# Designing a nanobody against Immunity protein 8

The target is Immunity protein 8 from Flavobacteriaceae, possibly a single domain of it, and the binder is a 113-residue nanobody. All structures and binding effects here are predicted by computer, and none is measured.

Target sequence: MEFIIDIKLNLKFTLENGFEISETKDFGMAQFCLLKYPILDLEIWKDRFDYNAIIAYNEEKYNVIHIANFLNDKEIKYSFFDFGFETREIDAKRFLTQLDQIIRVEFDKILEFLFIISPQKQNDFDRYCEETNAKLKGW

Starting design: DVQLVESGGGLVQPGGSLRLSCAASESTYSSRTAAWYRQGPGEQRELVAVIFSSGTINYADSVKGRFTISRDNAKNMVYLLMSNLRPEDTAVYYCNRGLLNPWGQGTQVTVSS

Computed backbone of the complex, before any changes:
Amino acid sequence: MEFIIDIKLNLKFTLENGFEISETKDFGMAQFCLLKYPILDLEIWKDRFDYNAIIAYNEEKYNVIHIANFLNDKEIKYSFFDFGFETREIDAKRFLTQLDQIIRVEFDKILEFLFIISPQKQNDFDRYCEETNAKLKGW
Amino acid sequence: DVQLVESGGGLVQPGGSLRLSCAASESTYSSRTAAWYRQGPGEQRELVAVIFSSGTINYADSVKGRFTISRDNAKNMVYLLMSNLRPEDTAVYYCNRGLLNPWGQGTQVTVSS
């Protein structure tokens, strides 16, 4: 399973620092890997040429790239790897290398945000995600 | 590399108190996020308490009101004051700086009558 090998090679910091591979699924054109950290899950998805990472916390799910950018003054600091953002084939290595960097650099801020989340902050984040997705898709 | 040394564990009766300490080898970690985790026999590791660089603190529900995390940036120390200890608090306790640093050896806490 090539995507799992790519994960082990390119998420080294993440896997050495508290995240453990718990589950993998292969649906043919789509692949899924679940990493567990003591208080949250990190879901890693490959769907053909689309790559996404999702934090699952307290029955809510948060796109990792969105939350990292949101917490950096809503600037696009980190690139997206899903359909409509790139016009060409996306290398799994580039996605996973960036994900490992996000965990290394942003995880403390992300976790703190999740601990202090409120209905208003959730609404602000959801609106940010909707607006950003619309811009990336060109409307 | 940061070297972390946990200490202060031991055997204590139910209702007792212990103070765990976490020393870091490098002063640059004094104001970083710090956390305590524990792992009981046959259990997965769980987050017990965290103090973020901002000063925000959070506790696991199972220890709220009984445990207190604190830090002394001048001494580069992080503490976990455990009060009203219960047998279910028996575990190896680990400290962590920056949330994602490698886990150390930990310190054993045993609560037994």

Numbering runs sequentially along each chain, not by an antibody scheme.

The starting design lies against a helical face of the target. In CDR3, binder L99 and L100 cover a hydrophobic patch that includes target F13, F19, I103, F107 and L111, and the L99 backbone hydrogen-bonds to target Y37. In CDR2, binder V50, F52 and N58 gather around target F115, while binder S54 and T56 hydrogen-bond to target E112. From CDR1, binder T33 hydrogen-bonds to target D108.

Each candidate makes edits to the baseline, the best design so far, and is compared with it.

## The CDR2 edge and the CDR3 tip

What happens with S31->G and T56->S?

Result: Predicted binding is essentially unchanged, and the baseline stands. Binder position 31 has no stable contact either way. Serine at 56 retains the hydroxyl and its hydrogen bond to target E112, so losing threonine's methyl group and packing appears to cost little here.

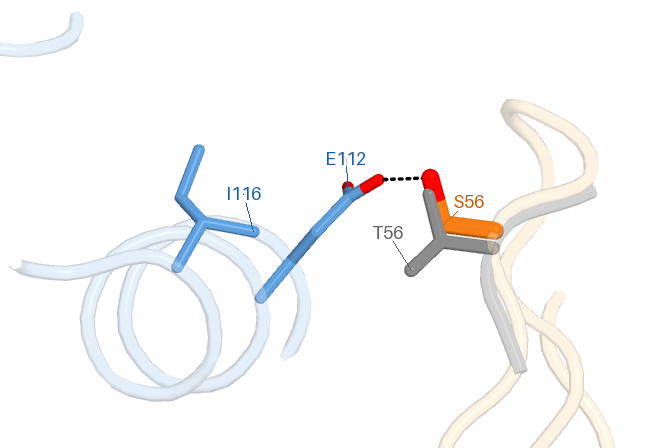
T56->S beside target E112 and I116, with the old side chain gray, the new one orange and target residues blue. Each close-up shows one of several predicted models, with close polar atoms joined by dashes; the discussion ignores those that don't recur across predictions.

How does a candidate with N58->Y and L99->G fare?

Result: It is predicted to bind more weakly and is set aside. The model cannot place it reliably, so its contacts are unknown. Glycine removes the leucine that rests on target F107, D108 and L111, a plausible cost, though the edit next to target F115 could also contribute.

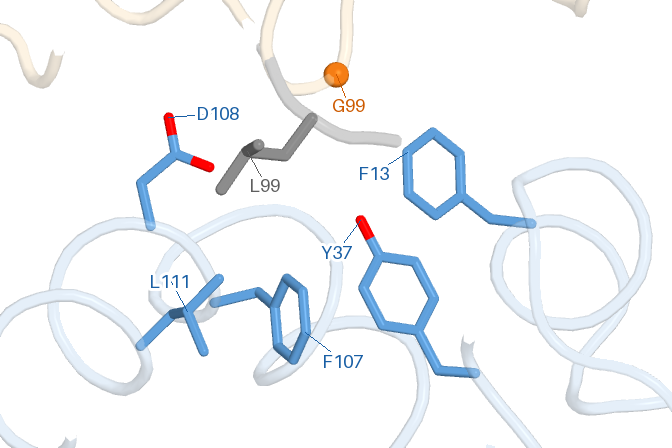
L99->G, laid onto the baseline pose, with target F13, Y37, F107, D108 and L111.

What follows from pairing T56->S with G98->L?

Result: The pair is expected to hurt, and neither edit is kept. Binder G98 only grazes target D108, and no dependable pose shows where a leucine would go. Since S56 was tolerated earlier, the added bulk at 98 may be awkward in this sequence, but the contacts cannot establish that.

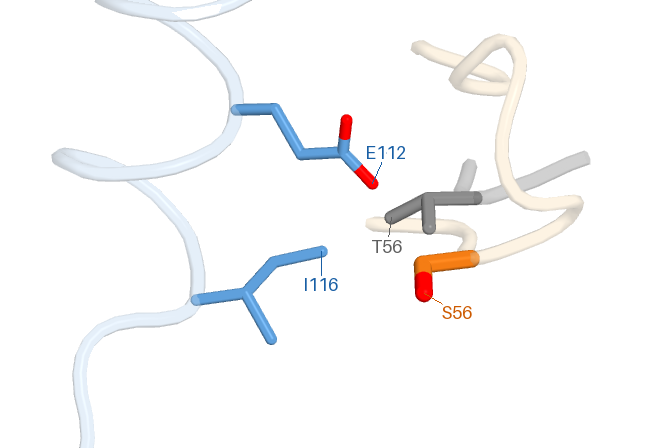
T56->S near target E112 and I116.

## CDR3 and the hydrophobic patch

What do R32->K, G98->L and L100->S do together?

Result: Predicted binding is stronger, and all three enter the baseline. The binder's CDR3 redistributes its contacts. L98 takes over L99's backbone hydrogen bond to target Y37 and lies against target F107, D108 and L111, while L99 reaches target F13 and I103. S100 gives up the old leucine's broad packing but forms a backbone-to-backbone hydrogen bond with target N17. Binder position 32 has no lasting contact before or after.

The rearranged loop may cover the patch better, though no single edit can take the credit. G98->L evidently fares differently with different partners.

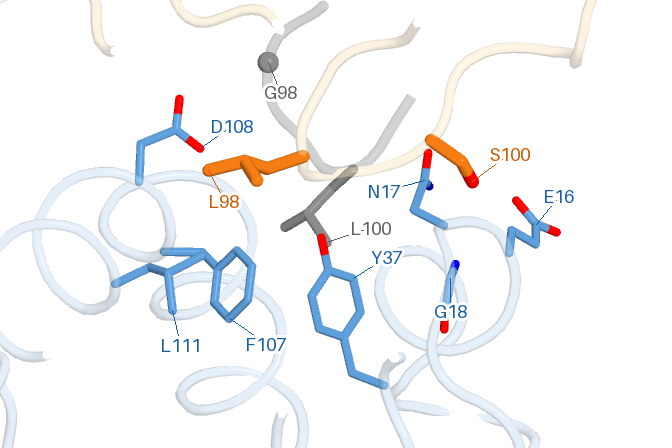
L100->S and G98->L among target N17, G18, Y37, F107, D108 and L111.

What is the effect of N58->Y with S100->L?

Result: This candidate is predicted to bind more tightly and becomes the baseline. Binder L100 keeps the backbone bond to target N17 and adds packing on target G18, Y37 and P38. Binder Y58 meets target F115 as asparagine did, now with an aromatic ring, while binder V50 loses that contact. Either larger side chain could help by burying more surface.

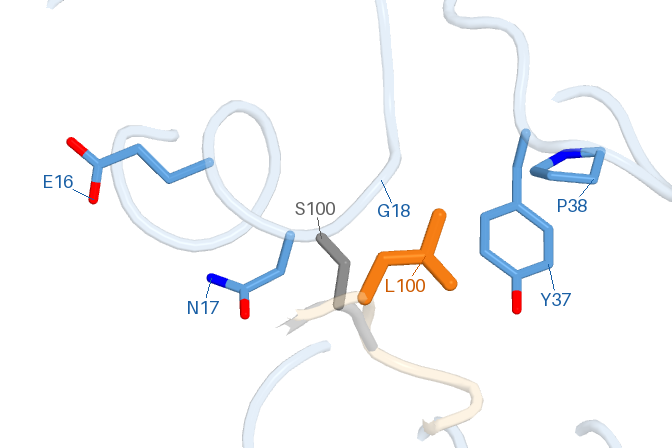
S100->L alongside target N17, G18, Y37 and P38.

How do Y58->N, L98->G and L99->I affect the design?

Result: They are computed to be strongly unfavorable and are dropped. The pose shifts toward the starting arrangement. Binder G98 scarcely reaches target D108, and I99 assumes the backbone bond to target Y37 and the packing on target L111. Binder L100 moves onto target F19 and I103, losing its bond to target N17, while N58 still touches target F115. Undoing the CDR3 arrangement is a likely cause.

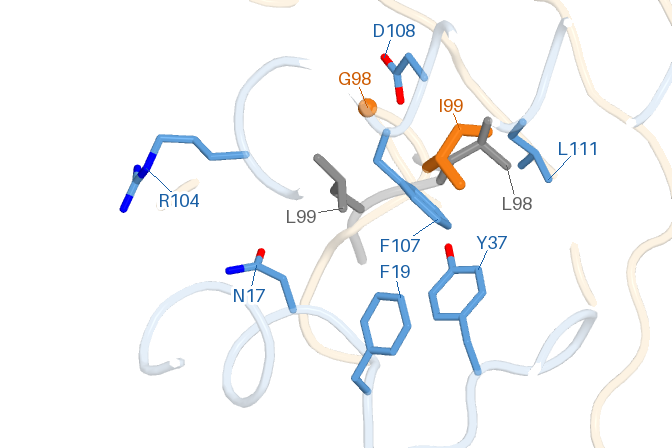
L99->I and L98->G with target N17, F19, Y37, F107, D108 and L111.

## The E112 contacts and the CDR3 side chains

What comes of S54->T, T56->P and L100->G?

Result: Predicted binding stays about level, so the baseline is retained. Binder T54 preserves a hydrogen bond to target E112, whereas P56, lacking a hydroxyl, only packs against it. Binder G100 loses the leucine's packing and just brushes target N17. Meanwhile binder L99 gains target F19, and binder N101 bonds to the backbone of target E16, which may offset the losses.

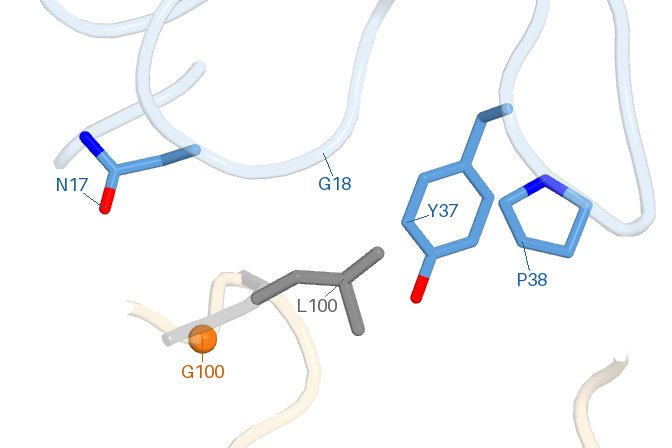
L100->G next to target N17, G18, Y37 and P38.

What does combining T56->S and L99->G do?

Result: The candidate is much less likely to bind, by the model, and is discarded. No trustworthy pose emerges. In the baseline, binder L99 sits against target F13, R104 and F107. Given the earlier tolerance of S56, stripping the leucine from those aromatic rings is the likelier explanation.

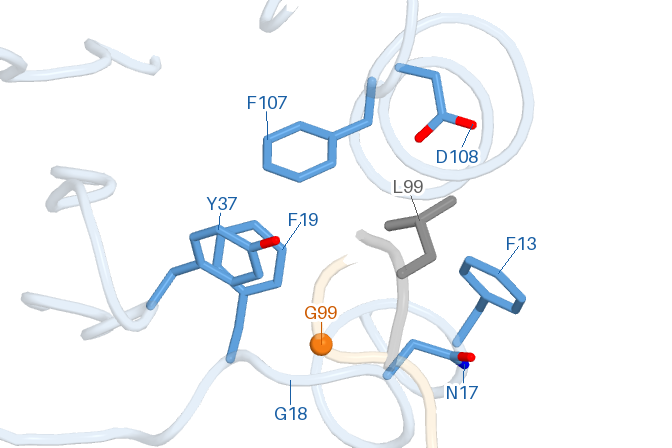
L99->G, laid onto the baseline pose, near target F13, N17, F19, Y37 and F107.

How does the binder respond to S53->P and L99->G?

Result: Predicted binding is far weaker, leaving the baseline in place. Binder position 53 has no settled contact with either residue, and G99 has none to replace the leucine's. Binder L98 also loses target D108, L100 its bond to target N17, and L47 target I39, although V50 regains target F115. This suggests that L99 helps hold its neighbors in position.

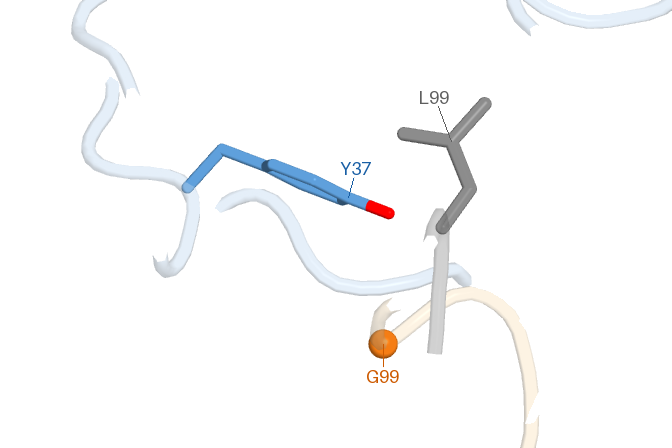
L99->G near target Y37, with the baseline binder laid onto the new pose.

What happens with S54->N, L98->I and L99->F?

Result: These edits are expected to hurt greatly, and none is adopted. The pose is too uncertain to read. Both CDR3 positions remain hydrophobic, but isoleucine branches next to the backbone and phenylalanine is larger and flat, so shape may matter around target F107 and L111. Binder N54 might also disturb the bond to target E112.

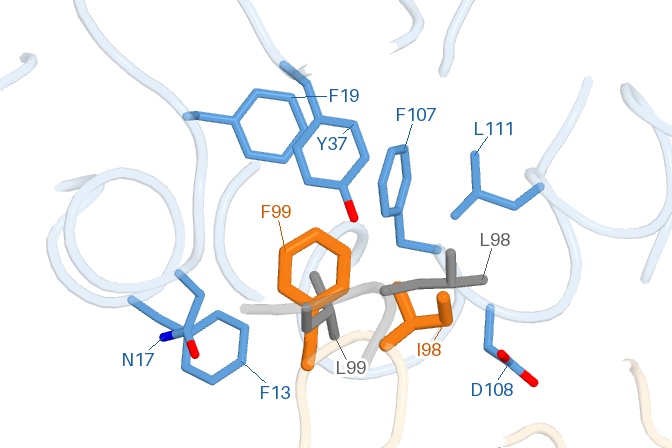
L99->F and L98->I with target F13, F19, Y37, F107, D108 and L111.

How do T56->G, Y58->E and L100->V fare together?

Result: The candidate is predicted to bind far more weakly and is not kept. With no reliable pose, only the chemistry offers clues. Binder G56 cannot supply a hydroxyl to target E112, V100 is shorter than leucine, and E58 brings a negative charge to a position facing hydrophobic target F115. The charge is a reasonable suspect, since losing the 56 hydroxyl and the 100 side chain was tolerated earlier.

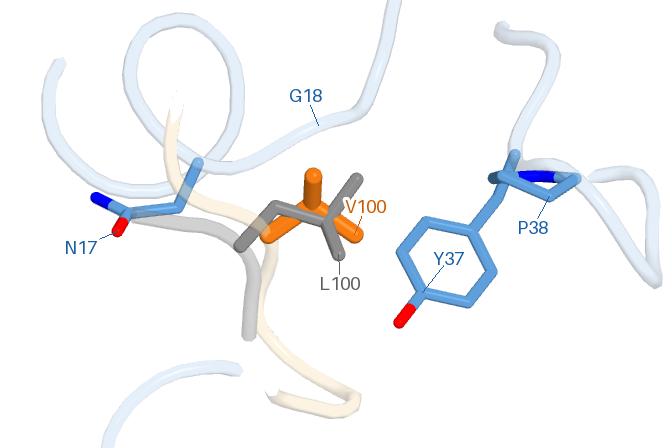
L100->V beside target N17, G18, Y37 and P38.

## CDR1, CDR2 and the helical face

What do Y29->F and S53->P do?

Result: The pair is computed to be favorable and joins the baseline. Neither binder position touches the target consistently, before or after, and binder L47 loses its contact with target F115. The contacts therefore do not explain the gain. Proline might stiffen CDR2 in a useful shape, but that is conjecture.

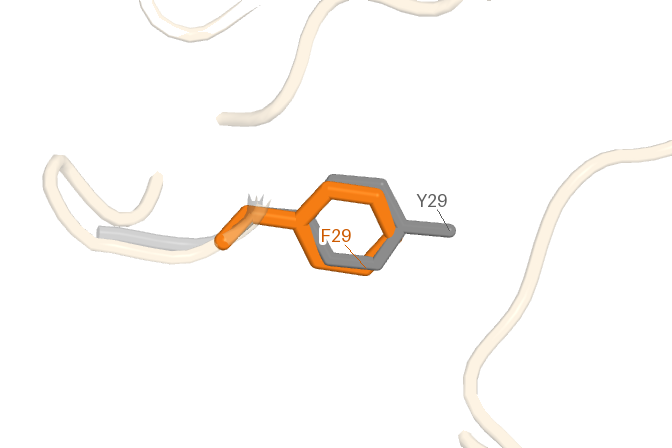
Y29->F, with no target residue near enough to be drawn.

What follows from K32->R, Y58->H and L99->G?

Result: Predicted binding is much weaker, and the baseline holds. The pose moves. Binder R32 gains a salt bridge to target D108, P53 also reaches that aspartate, and H58 still meets target F115. However, binder G99 merely skims target P38, where leucine contacted target F13, N17 and F107. Binder L100 loses its bond to target N17, and T33 and L47 lose packing. The salt bridge apparently cannot make up for these losses.

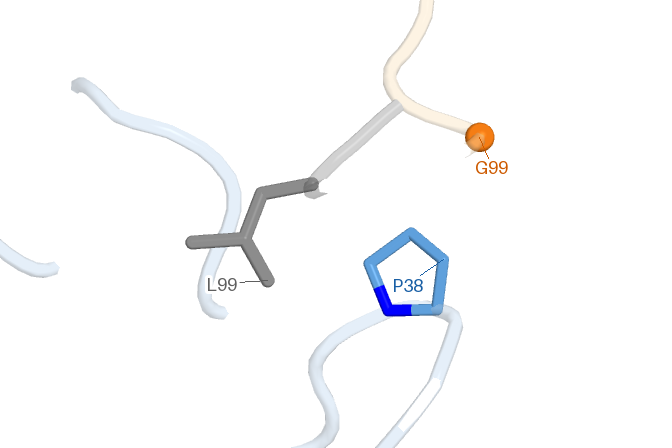
L99->G near target P38, with the baseline binder laid onto the new pose.

What is the effect of V50->F with S54->I?

Result: By the model, this candidate is far less likely to bind, and it is dropped. It cannot be placed with confidence. A ring at binder position 50 may crowd target F115, which valine already reaches, and isoleucine at 54 has no hydroxyl to offer target E112. Either could be responsible.

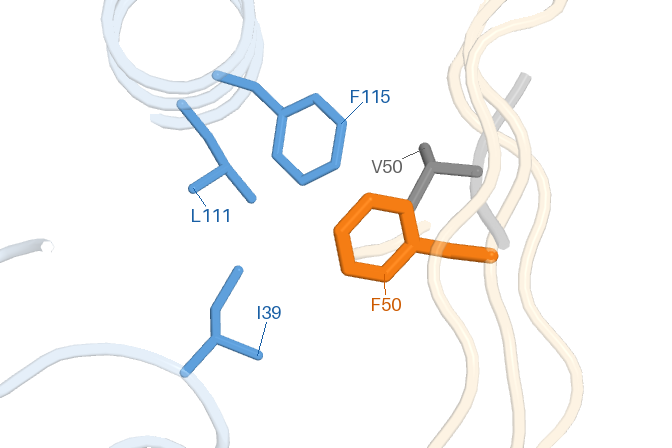
V50->F facing target I39, L111 and F115.

How do T33->V, Y58->I and L100->F affect the design?

Result: They are expected to hurt substantially and are not carried forward. Binder V33 still lies against target D108 but cannot hydrogen-bond, leaving a nonpolar group beside a charge. Binder F100 makes only glancing contact with target N17, losing the backbone bond and the packing on target G18. Binder I58 keeps target F115, while T56 loses its packing on target E112. The lost hydrogen bonds may account for part of the decline.

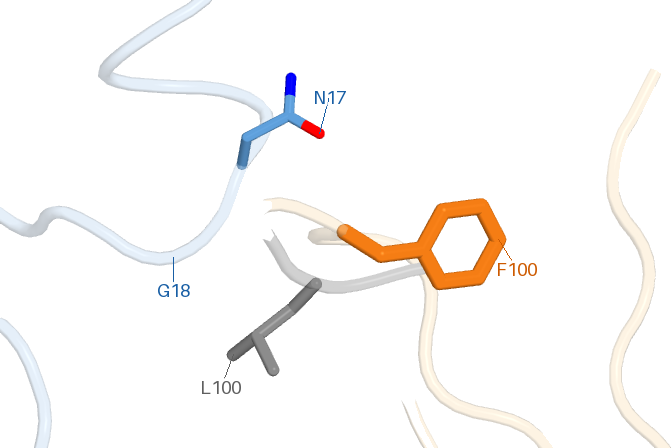
L100->F next to target N17 and G18.

What comes of T33->H and F52->Y?

Result: The edits are computed to be highly unfavorable, so the baseline stays. Binder H33 touches target D108 without threonine's hydrogen bond. Binder Y52 gains hydrogen bonds to the target backbone at D108 and E112 and keeps target F115, but no longer packs on target L111. Binder L99 picks up target I103. The new contacts seem a poor exchange, though the two edits cannot be separated.

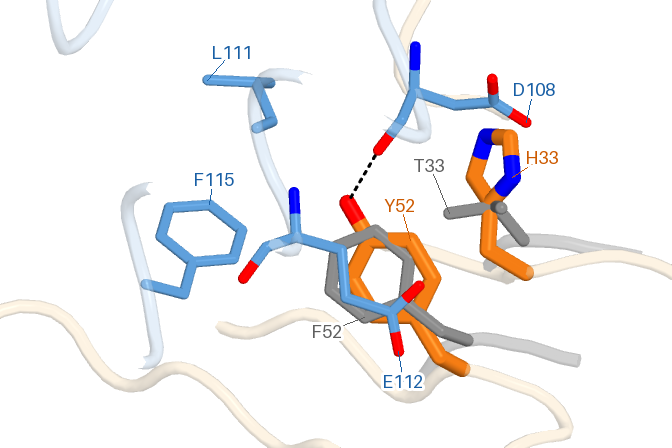
F52->Y and T33->H against target D108, L111, E112 and F115.

What happens with Y58->F, L99->A and L100->V?

Result: This candidate is predicted to bind much more weakly and is set aside. No dependable pose is found. Binder F58 retains a ring for target F115, whereas A99 and V100 both shorten the CDR3 side chains. Alanine is probably too small to reach target F13 and F107, in keeping with the glycine candidates.

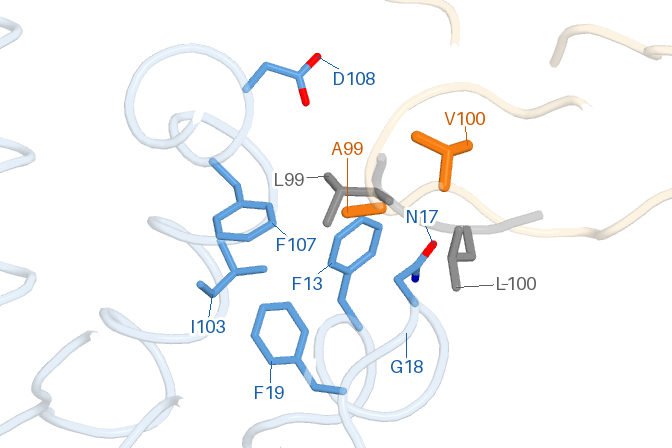
L99->A and L100->V near target F13, N17, G18, F19, I103 and F107.

## What this target wants from a binder

The best design overall carries Y29->F, R32->K, S53->P, N58->Y and G98->L, with leucine restored at 100. Its interface is modelled with confidence, and its predicted binding is far stronger than that of the starting design.

Final design: DVQLVESGGGLVQPGGSLRLSCAASESTFSSKTAAWYRQGPGEQRELVAVIFPSGTIYYADSVKGRFTISRDNAKNMVYLLMSNLRPEDTAVYYCNRLLLNPWGQGTQVTVSS

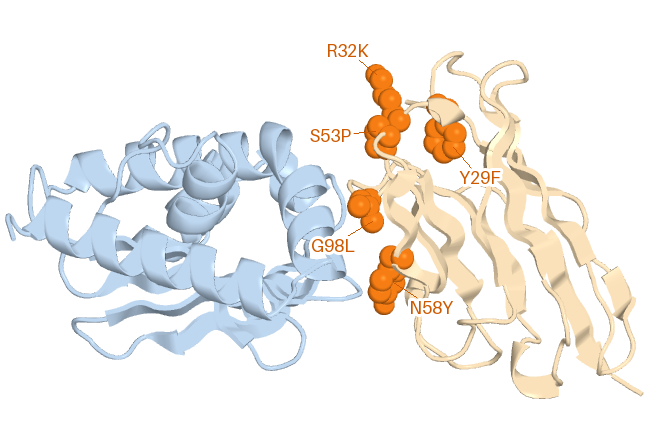
The whole final complex, with the target pale blue, the binder pale orange and side chains that differ from the start as orange spheres.

The predictions favor a leucine-rich CDR3. Binder L98 covers target L111 and bonds through its backbone to target Y37, while L99 rests on target F13 and F107. Every candidate that replaces L99 has weaker predicted binding, although each carries other edits too. Binder position 100 is more forgiving: leucine is retained, with a backbone bond to target N17, but serine and glycine are tolerated in some combinations.

Around target F115, the predictions favor a compact V50 and aromatic F52 and Y58 on the binder. For the acidic residues they favor small hydroxyl side chains, with binder T33 at target D108 and serine or threonine at binder 54 for target E112. The hydroxyl at binder 56 appears less essential.

They argue against shrinking or reshaping binder L99 and, more tentatively, against bulk at 50, negative charge at 58, and losing the hydroxyl at 33 or 54. A new salt bridge or hydrogen bond is not enough to rescue predicted binding in the candidates that also give up hydrophobic packing at 99 or 52.